# Designing a nanobody against an NTF2 domain-containing protein

The target is an NTF2 domain-containing protein from Mycosphaerellaceae.

Target sequence: MAAEKIVELTDAELTKVATETAESFVDSFYTALHISRATVGTYYQAAVANEADAKRNLPFVCWNGEAYFSGTEFQKEFDKMPYFFLEVQSLNAHILNPCVSREGKKSHKEAERNVTISLQVSGYVRLFERKDGPMRGFADHIILTANKDTSKAGEGRQWVIQTQNFRFVV

Starting nanobody, numbered sequentially: QVKLEESGGGLVQAGGSLRLSCAASGRINSDYVMGWFRQTPGKERELVAAIELSDGSTHYADSVKGRFTISRDNAKSTVYLQMNSLKPEDTAVYYCAAASFYSSSIYWGPGTQVTVSS

Modelled complex:
Amino acid sequence: MAAEKIVELTDAELTKVATETAESFVDSFYTALHISRATVGTYYQAAVANEADAKRNLPFVCWNGEAYFSGTEFQKEFDKMPYFFLEVQSLNAHILNPCVSREGKKSHKEAERNVTISLQVSGYVRLFERKDGPMRGFADHIILTANKDTSKAGEGRQWVIQTQNFRFVV
Amino acid sequence: QVKLEESGGGLVQAGGSLRLSCAASGRINSDYVMGWFRQTPGKERELVAAIELSDGSTHYADSVKGRFTISRDNAKSTVYLQMNSLKPEDTAVYYCAAASFYSSSIYWGPGTQVTVSS
């Protein structure tokens, strides 16, 4: 029995975690952006201040060049934005950090949540109207982390955004 | 930071015409889309027409195609909505809107009433 050993996920297990998590998250999140807009702020991790450098505060949301440091802060600005009609065309996902914490002994299930996942998403967006509105491409890079506060009523998300860089593209 | 003001609304008989104007003040650049929405009591605002300031591309709701024309003043941040062959169903408050794909805000005018009597 090896005390204090961290369960190491195989490359296949890591790929499976990344793929399944990403597909579920992207389906939920991009739907919320245009159908359940009031819930968008709940997709972000709880705010964590970096005492040494406020620019390293989490979550870090960059939306078309503007930075936000909490889901609540982003939600206020998102509520002012035009209604977007998004269609995801491409999703790529991979494990970014395969072992976030090396403390303690972890079961296999705990090891699967002890990772961060990088998502690269792209597709189309229309402003104003779904069929005939002006159109642009979009790109979104997201780092997902396991939700540490899954016990909160009404928010039961397993994965939340740690960082995001969203932009419209020509 | 951008202010929009509509003009040209009023009362008109069915089959008639009106021309709406929307003047923008503040920082409007070629990345903006300007357009017209309308709203009847108890319904949500709906897009009527939009024009992209970058290349003049126009977009229309199906209900107004062939009857309404959106245009712009090339020298000013002003857009126009020429409304022909008006029907009682076109009765609404018409709002000018401006948005950019690259800004965090949509701007609205205060609205102008258009009433088409039968």

All structures here, and all verdicts on how a change affects binding, are computed rather than measured.

## CDR3 and its neighbours

Q: Nanobody residue S105, in CDR3, only grazes target K80. What does S105L do?

A: Predicted binding holds steady, so the starting design remains the reference, the best so far and the basis of each new mutant. Leucine also just brushes K80.

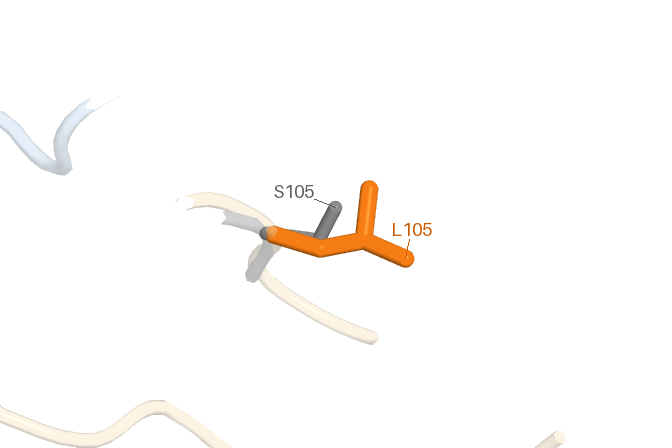
S105L, with the old side chain gray and the new one orange; target residues, otherwise blue, are too distant to appear. Throughout, dashed lines are the polar contacts of just the one model drawn; some don't hold up in repeat predictions, and the text doesn't count them.

Q: In CDR2, E52 touches target P134 and forms a salt bridge with R136. In CDR3, F101 nestles against target L127, P134, M135, R136 and F168. How do E52V and F101Y fare together?

A: The mutant is predicted to bind worse and has no reliable placement. The lost charge or the added hydroxyl could be responsible.

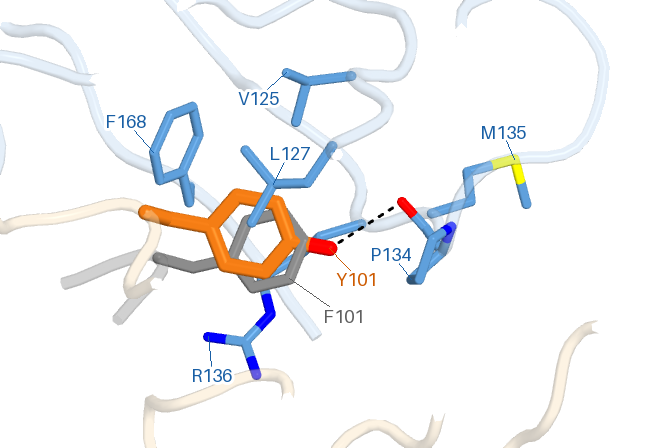
F101Y among target V125, L127, P134, M135, R136 and F168.

Q: What about F101H alone, in that same largely nonpolar patch?

A: The change is expected to hurt, and the binding mode becomes uncertain. Histidine is probably too polar to replace phenylalanine here.

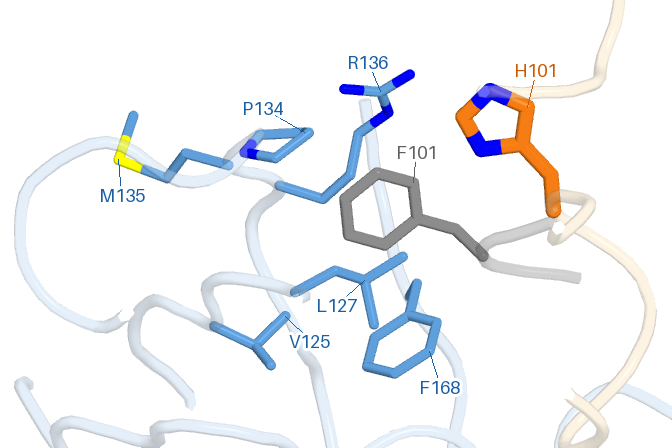
F101H beside target L127, M135, R136 and F168.

Q: Next door, Y102 leans on target F168. What follows from Y102L?

A: The modelled interface is about as good, and the reference stands. Leucine contacts target N64 instead, suggesting that this ring is dispensable.

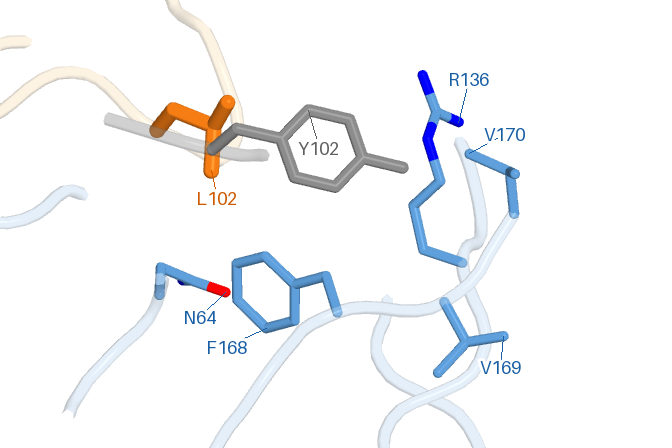
Y102L near target N64, R136 and F168.

Q: In CDR1, V33 rests against target F128 and P134. What if V33S accompanies F101V, in the patch around target M135?

A: The modelled interface deteriorates, leaving no dependable pose. Both changes remove nonpolar surface, a plausible cause, though their effects cannot be separated.

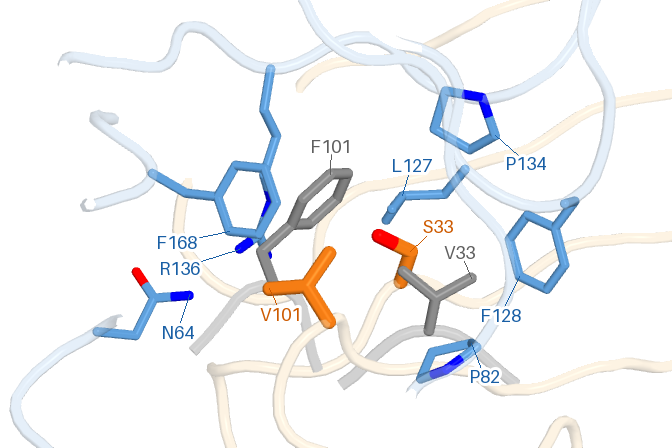
V33S and F101V with target L127, F128, P134 and F168.

## Around target F128 and P134

Q: What happens when V33W puts a large ring in place of the valine touching target F128 and P134?

A: Predicted binding weakens, and no convincing arrangement emerges. Tryptophan may be too bulky for the space.

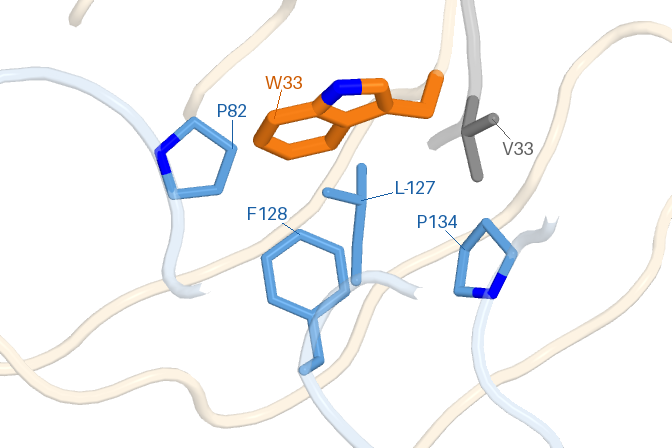
V33W with target P82, L127, F128 and P134.

Q: E52Y replaces the glutamate that meets target P134 and pairs with R136. Does it help or hurt?

A: It is expected to hurt. The new contacts are uncertain, but tyrosine may give up the salt bridge without fitting well enough to compensate.

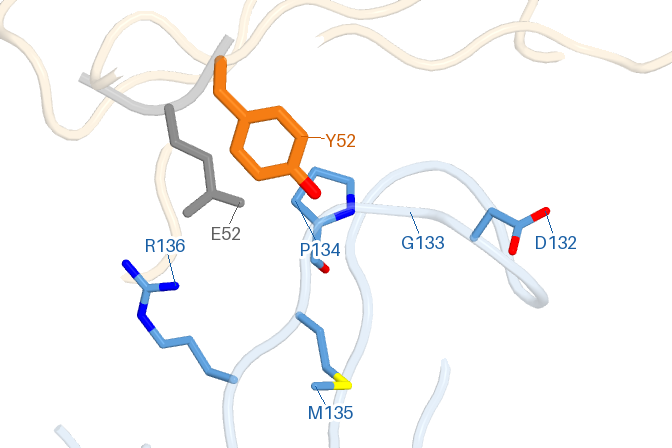
E52Y beside the target stretch from D132 to R136.

Q: V33 contacts target F128 and P134, while I106 in CDR3 contacts target P82 and F128. What comes of V33I with I106Q?

A: The modelled interface improves, and this mutant becomes the reference. I33 keeps both partners, Q106 keeps P82, and F101 now reaches target V125. Isoleucine may fill its space more snugly, but neither change can be credited alone.

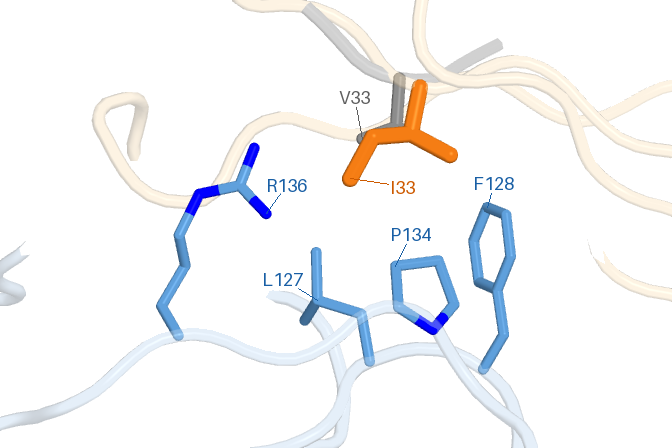
V33I with target L127, F128, P134 and R136.

Q: In CDR2, A50 sits against target F128, and H59 touches target P134 and hydrogen-bonds to the D132 backbone. F101 occupies its nonpolar patch, and Q106 meets target P82. How does the combination A50I, H59Y, F101Y and Q106W do?

A: It is predicted to bind far worse and cannot be placed with confidence. All four side chains grow, so crowding is plausible, though no single culprit is identifiable.

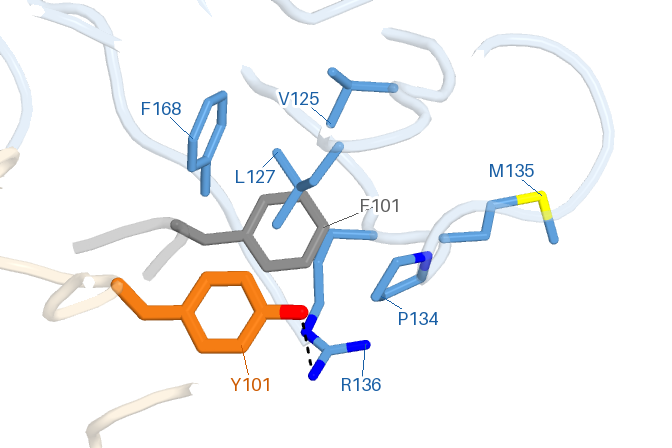
F101Y with target V125, L127, M135 and F168.

Q: H59G removes the side chain that reaches target D132 and P134. What is the effect?

A: The change is expected to help and is carried forward. Glycine makes no lasting contact, but the nanobody shifts: I33 gains target L127, and Q106 hydrogen-bonds to the backbone of target Y83. Meanwhile I33 and F101 lose target P134, and E52 loses its bridge to target R136. Removing histidine may allow a better overall fit.

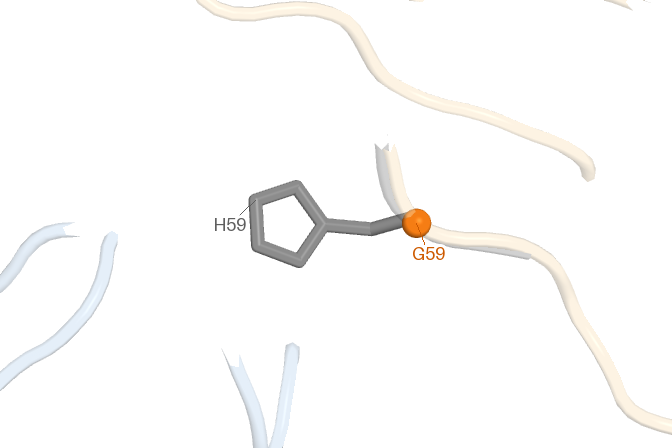
H59G, with no target residue near enough to draw.

## Along CDR3

Q: A98 lies at the edge of target F128, and S100 skims target P82 and L127. What do A98P and S100D bring?

A: The modelled interface deteriorates. The nanobody sits differently, with P98 lacking a steady partner and D100 grazing target N64 and F168. Proline might distort the loop, or the new charge might suit its nonpolar surroundings poorly.

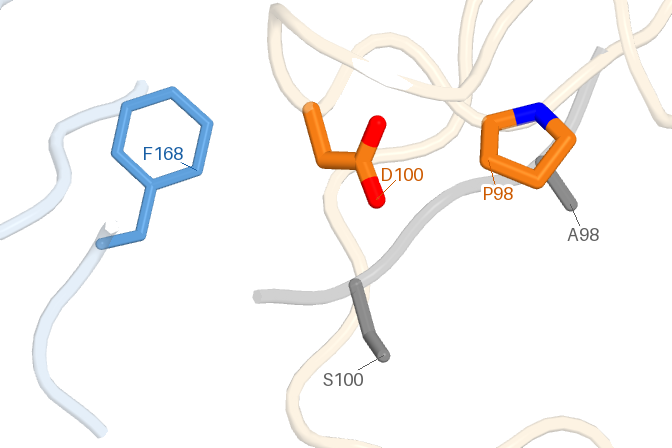
A98P and S100D with target F168.

Q: S104 lightly touches target K80, M81 and P82. How does S104F compare?

A: This mutant is predicted to bind worse. The ring settles against target M81 and F168, but Q106 loses a backbone-to-backbone hydrogen bond with target K80. That loss may outweigh the added packing.

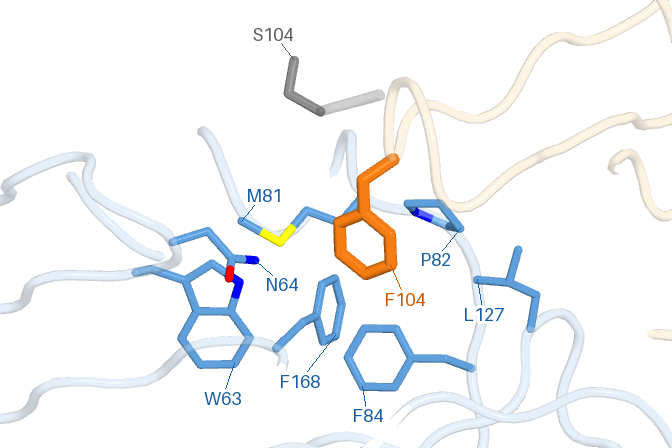
S104F with target M81, P82, F84 and F168.

## CDR1, CDR2 and the interface rim

Q: I33 now lies against target L127, F128 and R130. What does I33F do?

A: Predicted binding falls sharply, with no trustworthy pose. As with tryptophan, an aromatic ring seems too large for this position.

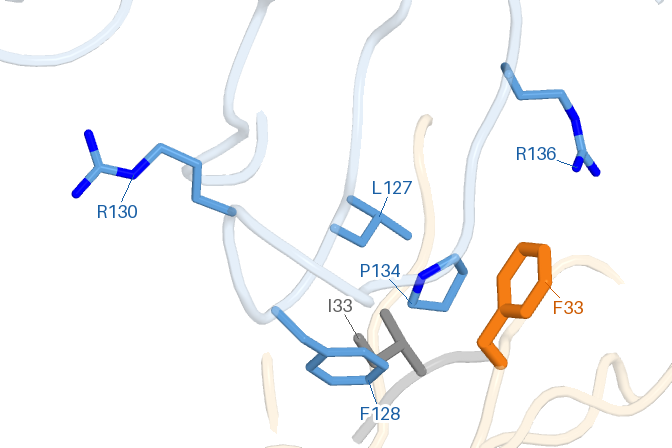
I33F among target L127, F128, R130 and P134.

Q: D55, in CDR2, has only a glancing contact with target P134. What about D55L?

A: It is expected to hurt badly, and the nanobody's position becomes unclear. So faint a contact does not explain the result.

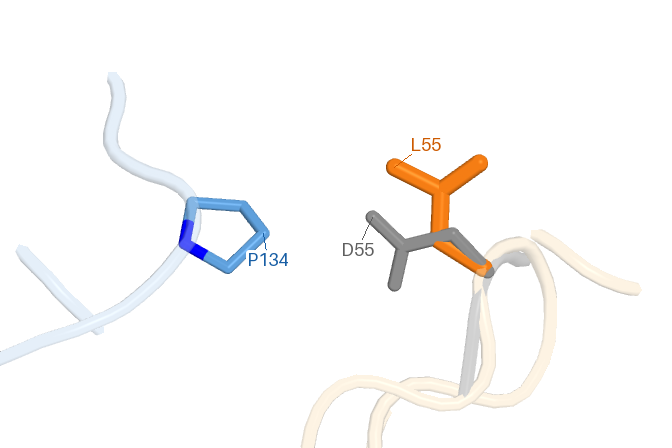
D55L beside target P134.

Q: In the current reference, E52 forms a salt bridge with target R130 and touches P134. How does E52H fare?

A: The modelled interface improves, giving a new reference. H52 hydrogen-bonds to target E129 and the D132 backbone while resting on G133 and P134. F101 picks up target M135 and S105 presses against target K80, although nanobody K65 approaches the like-charged target K131. A compact ring with two hydrogen-bonding nitrogens probably suits this loop better than glutamate, or the larger tyrosine tried earlier.

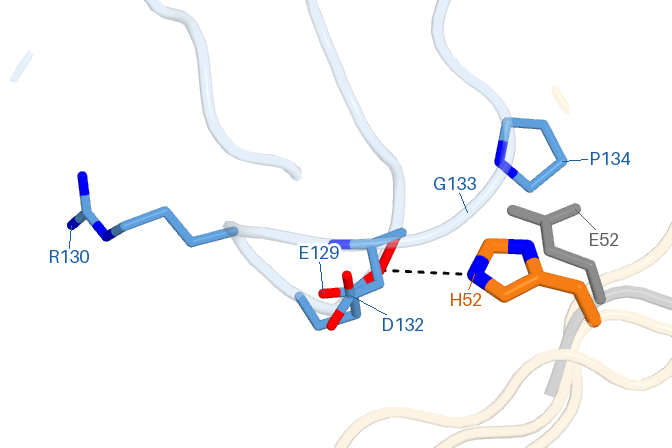
E52H with target E129, R130, D132, G133 and P134.

Q: I33 contacts target L127 and F128, G59 has no steady partner, S104 skims target K80 to P82, and S105 touches K80. What results from I33T, G59H, S104F and S105L together?

A: The mutant is predicted to bind better, and all four changes are kept. T33, F104 and L105 retain their predecessors' contacts. The restored H59 and H52 both lie against target E129, and nanobody K65 is no longer close to target K131, which may explain the gain. No change is isolated here, but S104F and histidine at 59 were both disfavored earlier, so context seems to matter.

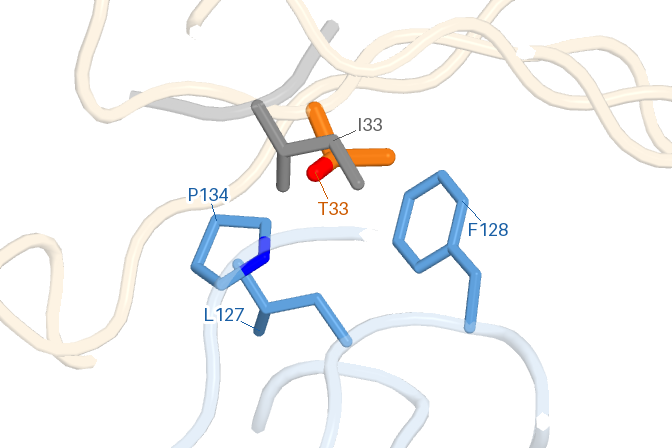
I33T with target L127, F128 and P134.

Q: T58, in CDR2, just reaches target D132. What does a positive charge, through T58K, do?

A: Predicted binding is essentially unchanged, so the reference stays. Lysine still only grazes D132, forming no salt bridge, and A50 loses its contact with target F128.

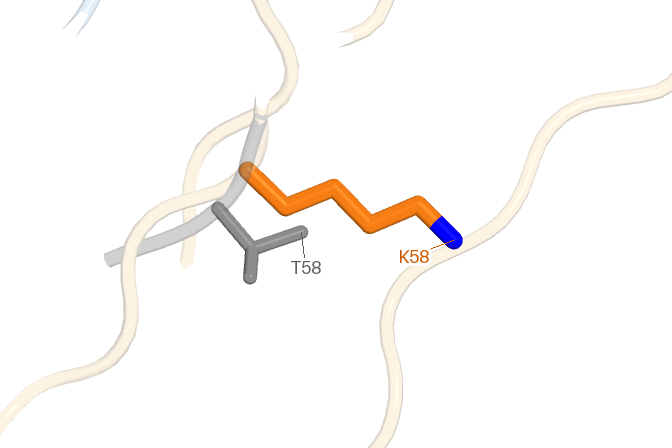
T58K, with no target residue within drawing range.

## The interface as a whole

The best design carries V33T, E52H, S104F, S105L and I106Q. It is predicted to bind far better than the starting nanobody, with moderate confidence in the modelled interface.

Final sequence: QVKLEESGGGLVQAGGSLRLSCAASGRINSDYTMGWFRQTPGKERELVAAIHLSDGSTHYADSVKGRFTISRDNAKSTVYLQMNSLKPEDTAVYYCAAASFYSFLQYWGPGTQVTVSS

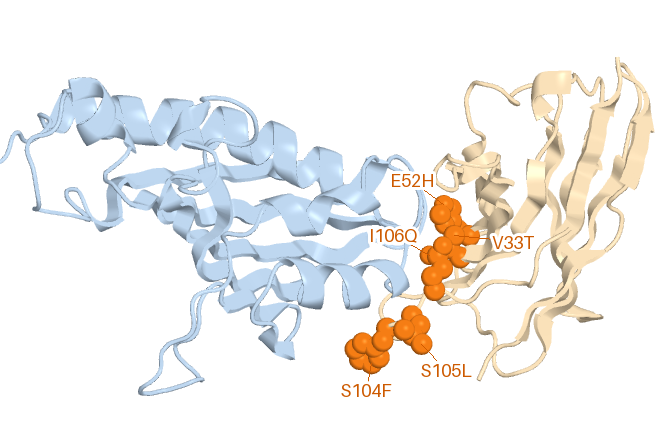
The final complex, with the target pale blue, the nanobody pale orange and the changed side chains as orange spheres.

The predictions favor a binder that surrounds target F128, here with T33, F37, L47, A50, A99 and Q106, and sets F101 against target V125 to L127, P134 to R136 and F168. Every mutant replacing that phenylalanine fares worse, although only histidine is tested alone. Position 33 suits a modest, beta-branched side chain: valine, isoleucine or threonine.

Around this core, the models favor histidine at 52 for hydrogen bonds to target E129 and D132, with H59 alongside. Glutamine at 106 bonds to the target backbone at K80 and Y83, while framework F37 and W108 flank Y83. Positions 58, 102 and 105 appear more tolerant.

The predictions argue against aromatic rings at 33, tyrosine at 52, leucine at 55, the pairing of A98P with S100D, and extra CDR3 packing that costs a backbone hydrogen bond.